# Fitting a helical minibinder to a DUF5591 domain

A phenylalanine stands near the start of one of the target's helices, just past a loop carrying an arginine and a leucine, and offers its ring to an approaching binder. The target is a DUF5591 domain-containing protein, of which the sequence here may be a single domain. The binder is a 71-residue minibinder that contacts it through two helices. All structures and outcomes below are computed, not measured, so any statement about binding is a prediction.

Target sequence: MQCPPLYGERIIKREGEDPFKHPVVRKWYEILLNEWKSIKPYAVLLPCTSIKPYHLSRTHKLAYAIMRGFEEKVQFYSVSEPMLLVPREYEDCYPFNSYDYPPSMMTKEERVEFVELLAKVLINVRNMHTHIIGILPKHHYSVVKEASEIAGVNINLYPYGRLPFKTISEVLNNLKEMMKARHT

Starting binder: SKEEIDRALFRALAVSNRAEIRATRAEIEILENTEPGDEDAAERIRVKLASKRYFLKFYEEQLEEAERQLQ

Predicted starting complex, target first:
Amino acid sequence: MQCPPLYGERIIKREGEDPFKHPVVRKWYEILLNEWKSIKPYAVLLPCTSIKPYHLSRTHKLAYAIMRGFEEKVQFYSVSEPMLLVPREYEDCYPFNSYDYPPSMMTKEERVEFVELLAKVLINVRNMHTHIIGILPKHHYSVVKEASEIAGVNINLYPYGRLPFKTISEVLNNLKEMMKARHT
Amino acid sequence: SKEEIDRALFRALAVSNRAEIRATRAEIEILENTEPGDEDAAERIRVKLASKRYFLKFYEEQLEEAERQLQ
């Protein structure tokens, strides 16, 4: 796996600049919309986390442990502001490991822009994956739901509140059973 | 059983979130007591604090619920 050809400052600043307009972020959008491909039939959307890279977080580790043995069939993405979707394969790459964008700092205008851009990405994701699941806390559930409605893309969304491990476990074990039934 | 599996998941969440809360509170304290050397450093501290406080509240709410389920 090679990292995308993105180069720039070590830290993408939040203040004084619109992070959605940052040159590295805009180039990432072009790569995501025009070059990113996945052959995996299933997609699972997980939230961004405080820990970077995201795959070291406990919620992501649980998801991967449950889906062990199905890695060749399931494409993981992290829903991330301003990066839209970050494929699991790129989580260790610049700039996905080197910025902070706290959701509490998102303005209404930034939310509108995020949702509109995400809708464009979701059209491409639907074309790559036959089944798309999102397991997301309230904030990311809300933005993905709105983006999917704008895009006209059907995504099976499972919001979680205060008991993420139960939700992740139930949804992903059900996905495994569906995958087993389709391949018998 | 389903009940046994659920309780195991609630215990795991509680253990995980107690650790995350302790670590996050410690980092918040460090950041709150750090004097920035320039404007770029001040911005980095402010953004990190906002992020840490957001996730701390999230972890605390999850711990409360996990403990309630385990009563």

That phenylalanine is the target's Phe165, preceded by Arg162, Leu163 and Pro164. The binder's first helix lies against this stretch and reaches the target's Lys166 and Glu170. Its second helix runs from the target's Lys13–Glu15 loop, past Pro102 and Pro103, to Arg162 and Leu163. Each variant makes one swap in the binder and is compared with the baseline, the best design up to that point.

## Tyr54 to Trp

The binder's Tyr54, in the middle of the second helix, rests against the target's Pro103. With tryptophan here, the design ranks far lower and the baseline stands. The model finds no convincing placement for the binder, so there are no new contacts to read. Aromatic rings generally sit well on proline, but the larger indole may not fit this spot, or the tyrosine hydroxyl may be missed.

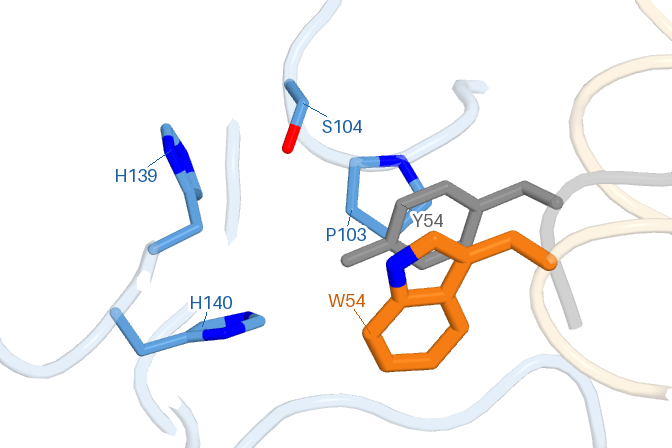
Tyr54 to Trp near the target's Pro103, Ser104, His139 and His140, with the old side chain gray, the new one orange and target residues blue. Throughout, dashed lines are the polar contacts of just the one model drawn; only those that persist from model to model count as bonds in the text.

## Arg46 to Asn

Earlier in the same helix, the binder's Arg46 forms a salt bridge with the target's Glu15. The asparagine variant ranks about level with the baseline and is not kept. The short, neutral side chain has no lasting contact with the target, and the binder's Glu43 loses its hydrogen bond to the Glu15 backbone. The salt bridge seems to contribute little, perhaps because water competes for both charges.

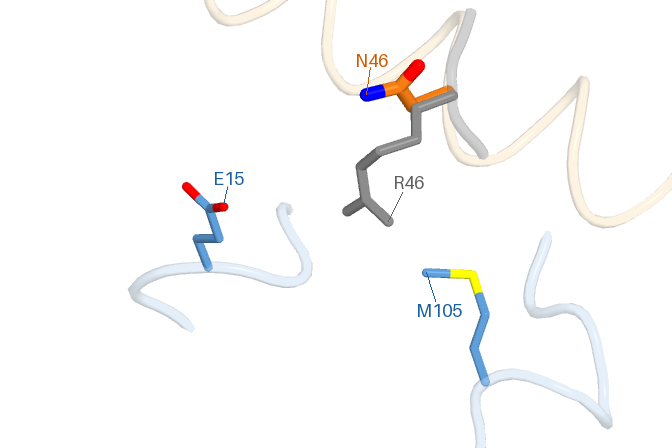
Arg46 to Asn, shown with the target's Glu15 and Met105.

## Phe58 to Met

One turn beyond Tyr54, the binder's Phe58 leans on the target's Pro137. Methionine makes the design far more likely to bind, by the model, and this variant becomes the baseline.

Met58 holds no steady contact with the target, and the binder's Arg44 comes away from the target's Ile11, so the contacts do not explain the gain. Possibly a flexible hydrophobic chain lets the helix settle where a rigid ring was in the way.

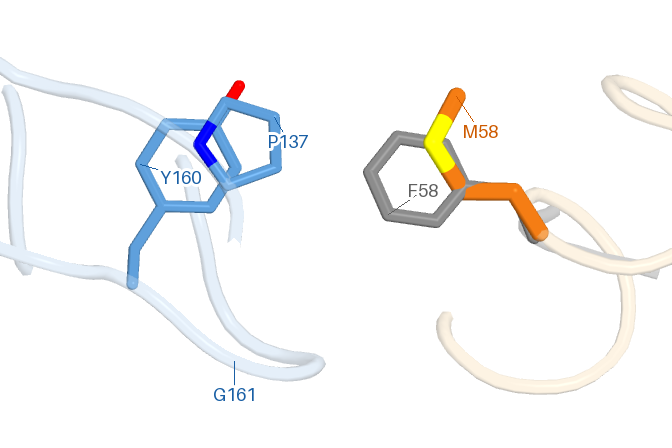
Phe58 to Met, shown with the target's Pro137, Tyr160 and Gly161.

## Leu13 to Gln

On the first helix, the binder's Leu13 nestles against the target's Leu163, Pro164 and Phe165. The modelled interface improves with glutamine, which joins Met58 in the baseline.

Gln13 still touches these residues and adds hydrogen bonds to the backbone of the target's Arg162 and Phe165, although the binder's Leu9 loses touch with Phe165. Where a loop turns into a helix, backbone groups often lack partners. Glutamine probably suits this junction because its methylenes keep the nonpolar contact while its amide satisfies that backbone, which leucine cannot do.

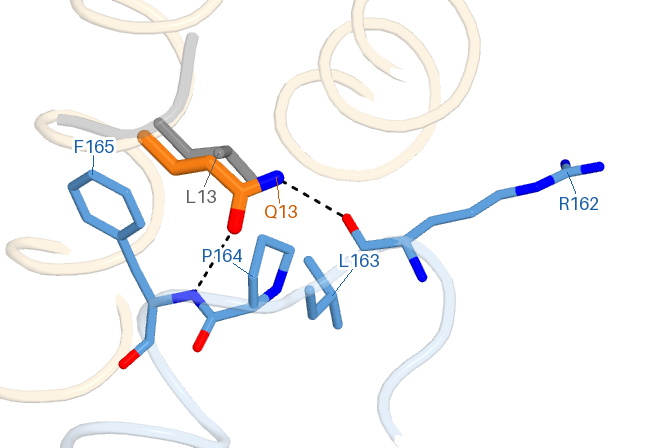
Leu13 to Gln, shown with the target's Arg162, Leu163, Pro164 and Phe165.

## Gln13 to Thr

Threonine now replaces the binder's Gln13, which lies along the target's Leu163 to Phe165 and hydrogen-bonds to the backbone there. Predicted binding is much weaker, and glutamine stays.

Thr13 only grazes Phe165 and makes none of the backbone hydrogen bonds. The binder's Gln69 also leaves the target's Leu163, while Leu9 picks up the target's Lys166. Polarity alone appears insufficient: threonine is probably too short, and its branch at the beta carbon is less comfortable in a helix.

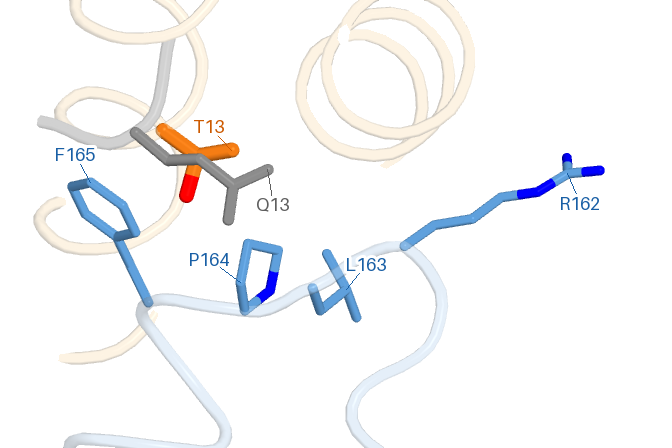
Gln13 to Thr, shown with the target's Arg162, Leu163, Pro164 and Phe165.

## Glu43 to Tyr

The binder's Glu43 lies against the target's Lys13 and Glu15 and hydrogen-bonds to the backbone of Arg14 and Glu15, close to a like charge on the latter. Tyrosine leaves the ranking essentially unchanged, so the baseline keeps glutamate.

Tyr43 covers Lys13 through Glu15, retains the bond to Arg14 and removes the charge repulsion. It gives up the bond to Glu15, however, and the binder's Val47 loses contact with Arg14. These gains and losses may simply cancel.

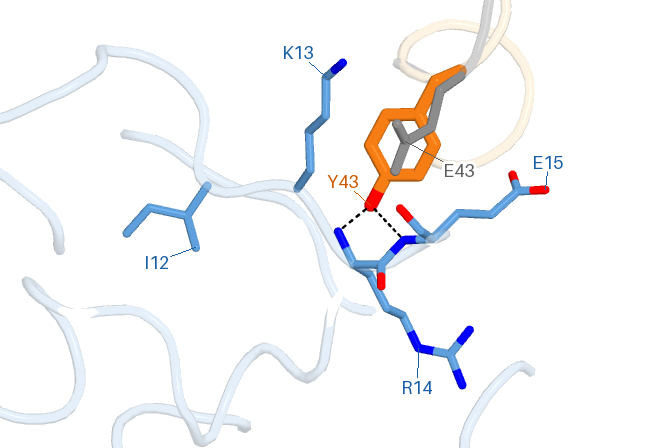
Glu43 to Tyr, shown with the target's Ile12, Lys13, Arg14 and Glu15.

## Arg46 to Lys

This swap keeps the positive charge of the binder's Arg46, the salt-bridge partner of the target's Glu15. The design is about as likely to bind as before, by the model, and arginine remains. Lys46 does not sustain the bridge, and the binder's Glu43 loses its hydrogen bond to the target's Arg14 backbone. Together with the asparagine variant, this suggests the bridge is dispensable.

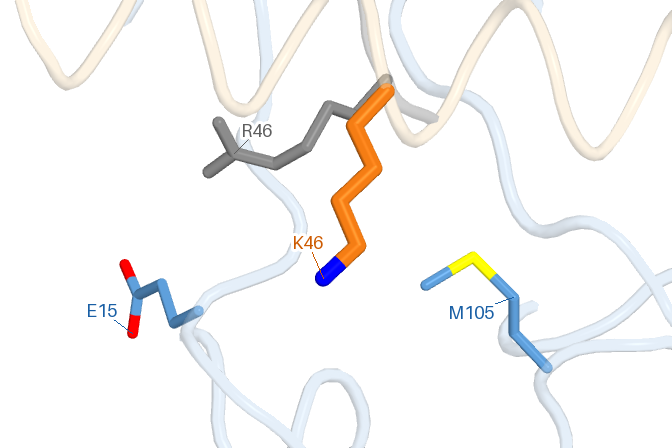
Arg46 to Lys, shown with the target's Glu15 and Met105.

## Ala12 to Ile

The binder's Ala12 touches the target's Phe165 from the first helix. With isoleucine the modelled interface neither improves nor deteriorates appreciably, and the swap is dropped. Ile12 meets the same ring and finds no further partner, so there seems to be room for the extra bulk but little use for it.

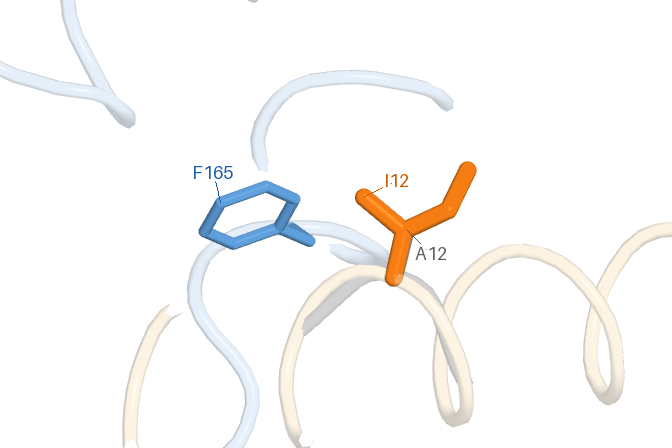
Ala12 to Ile, shown with the target's Phe165.

## Gln69 to Ile

Near the binder's C-terminus, Gln69 sits against the target's Leu163. The isoleucine variant ranks about the same and is set aside. Ile69 keeps that contact, and a salt bridge appears between the binder's Glu64 and the target's Arg162. A hydrophobic partner should suit leucine, but this one may be too peripheral to matter.

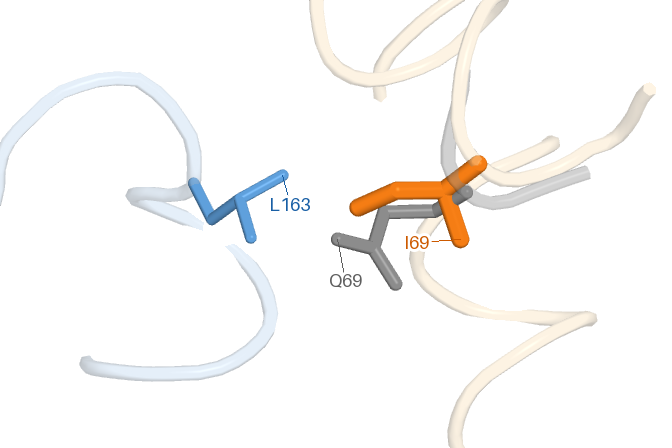
Gln69 to Ile, shown with the target's Leu163.

## Glu65 to Tyr

A turn earlier, the binder's Glu65 lies across the target's Arg162 and Leu163. The modelled interface deteriorates with tyrosine, so glutamate is retained.

Tyr65 touches the same residues, but the binder's Phe10 and Gln13 both lose contact with Leu163, and Glu43 loses its hydrogen bond to the target's Arg14 backbone. The ring may crowd a leucine that both helices share. Removing a negative charge beside Arg162 could also contribute.

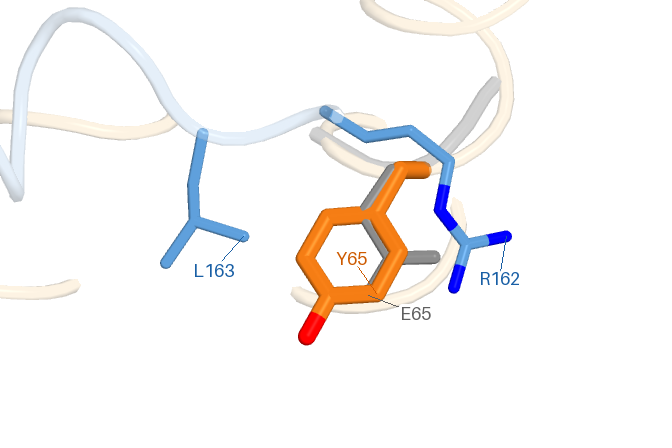
Glu65 to Tyr, shown with the target's Arg162 and Leu163.

## Leu9 to Tyr

In the baseline, the binder's Leu9 touches the target's Ser169. Predicted binding holds roughly steady with tyrosine, and the swap is not carried forward. Tyr9 reaches the target's Lys166 as well as Ser169, but covering more of this polar helix surface apparently brings little.

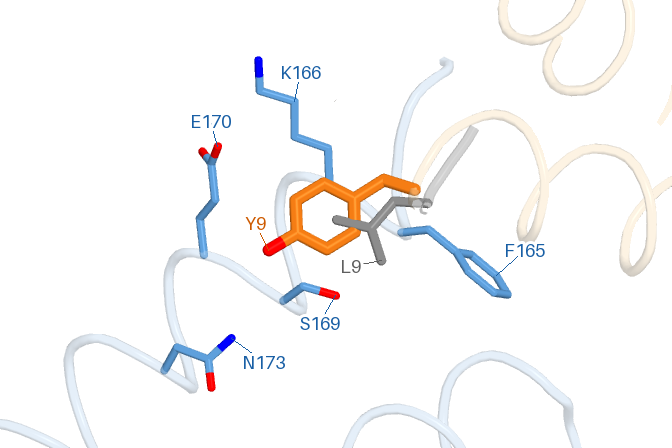
Leu9 to Tyr, shown with the target's Phe165, Lys166, Ser169, Glu170 and Asn173.

## Lys52 to Met

From the second helix, the binder's Lys52 hydrogen-bonds to the target's Ser50. Methionine makes no real difference to the ranking, and lysine stays. Met52 has no persistent target contact, but the binder's Tyr59 now hydrogen-bonds to Ser50. One partner may be standing in for another, or the bond may be worth little.

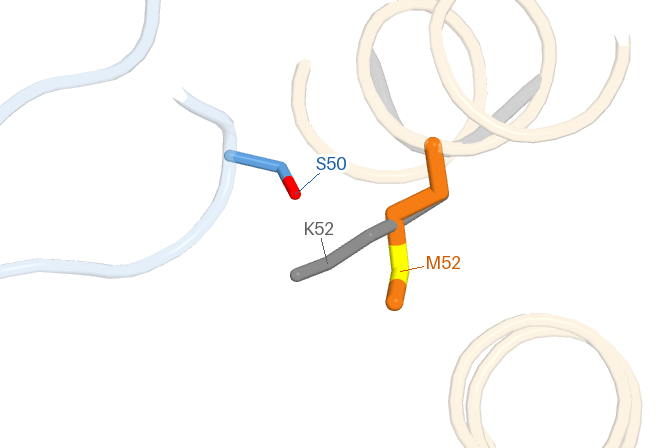
Lys52 to Met, shown with the target's Ser50.

## Gln13 to Val

Valine takes the place of the binder's Gln13, the partner of the target's Arg162–Phe165 stretch. This design is much less likely to bind, by the model, and the baseline is unchanged.

Val13 touches only Phe165 and has no side-chain group for hydrogen bonding. Contacts shift along the first helix: the binder's Ser16 and Asn17 gain hydrogen bonds to the target's Arg58, Leu9 trades Ser169 for Lys166, and Asp6 sits less snugly against Lys166. Valine and threonine share a short, beta-branched shape and both fare poorly, which points to reach or helix preference. Leucine and glutamine both span Leu163 to Phe165, and glutamine also bonds to the backbone.

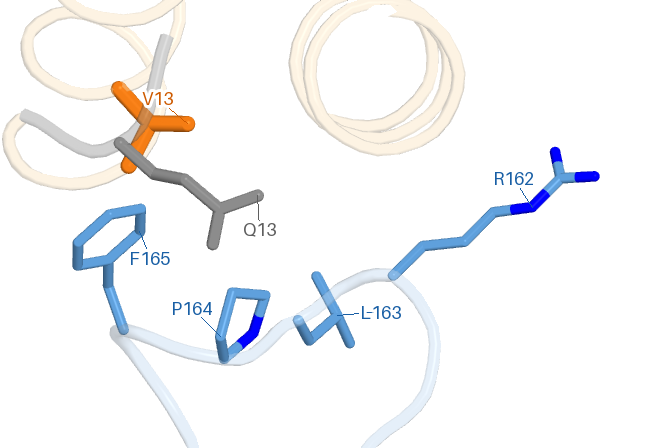
Gln13 to Val, shown with the target's Arg162, Leu163, Pro164 and Phe165.

## Glu64 to Tyr

The binder's Glu64, late in the second helix, has no regular partner on the target in the baseline. The tyrosine variant ranks about level and is not adopted. Tyr64 finds no partner either, suggesting that this position lies outside the working interface.

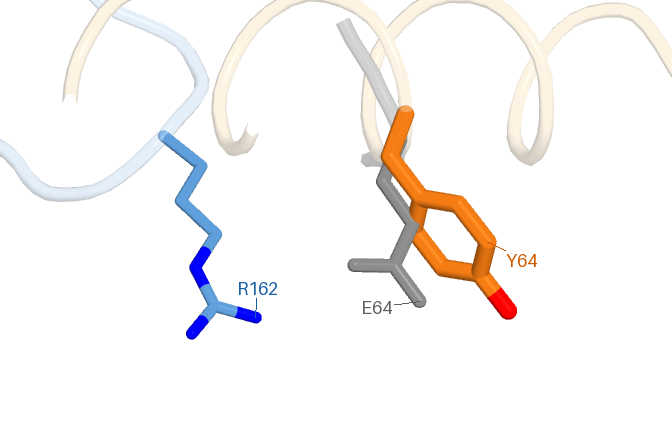
Glu64 to Tyr, shown with the target's Arg162.

## Gln62 to Asp

The binder's Gln62 rests on the target's Arg162 and Pro164. Aspartate leaves the modelled interface about as good as before, and the baseline keeps glutamine. The shorter Asp62 touches Arg162 without forming a salt bridge and no longer reaches Pro164. A nearby opposite charge may offset the lost contact, or neither may matter much.

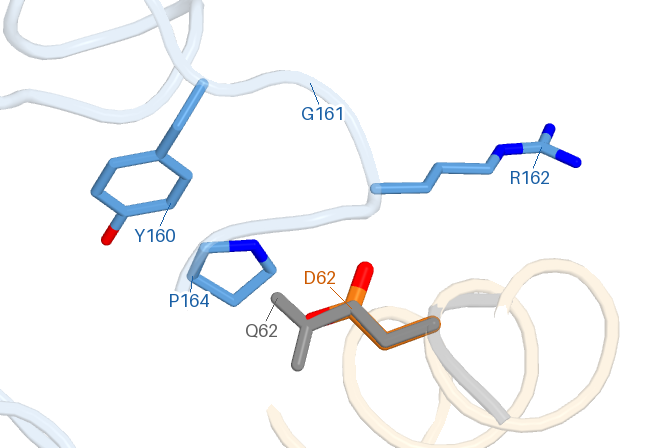
Gln62 to Asp, shown with the target's Tyr160, Gly161, Arg162 and Pro164.

## Tyr59 to Ala

The binder's Tyr59 just brushes the target's Ser50. Trimming it to alanine leaves predicted binding much the same, and the swap is not kept. Ala59 is out of contact, and the binder's Lys52 also loses its hydrogen bond to Ser50. Since nothing replaces that bond here, it seems to carry little weight.

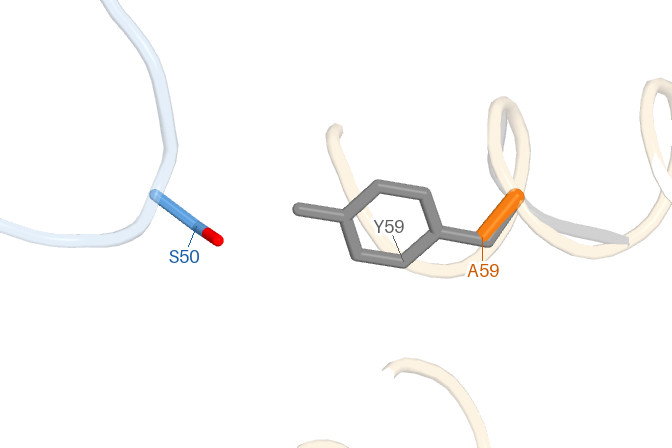
Tyr59 to Ala, shown with the target's Ser50.

## The resulting design

The best design carries Phe58 to Met and Leu13 to Gln. It ranks far higher than the starting binder, and its interface is predicted with confidence.

Final binder: SKEEIDRALFRAQAVSNRAEIRATRAEIEILENTEPGDEDAAERIRVKLASKRYFLKMYEEQLEEAERQLQ

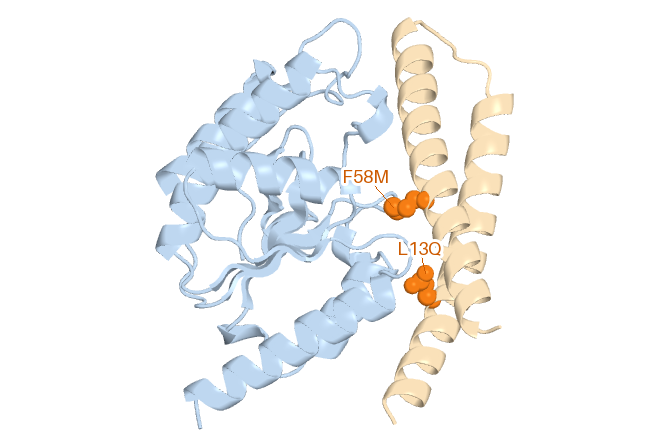
The whole final complex, with the target pale blue, the binder pale orange and the changed side chains, Gln13 and Met58, as orange spheres.

## What this target wants

The predictions favor a binder anchored on the target's Arg162–Phe165 junction. Binder position 13 does best with glutamine, long enough to lie along that surface and able to hydrogen-bond to its backbone. Short, beta-branched residues are the ones to avoid there. Nearby, glutamate is favored over tyrosine at binder position 65, probably because it leaves room around the target's Leu163.

In the middle of the binder's second helix, the predictions favor restraint with bulk: tyrosine over tryptophan at position 54, against the target's Pro103, and methionine over phenylalanine at 58. The binder's Phe10, Val47, Ala50 and Phe55 supply further nonpolar contacts, and Lys2, Asp6, Asp40 and Lys48 form salt bridges, but none was varied, so their importance is untested.

Binder positions 9, 12, 43, 46, 52, 59, 62, 64 and 69 tolerate the swaps tried without gaining from them. Extra hydrophobic bulk at these positions earns little in the model, which responds far more to the fit at 13, 54 and 58.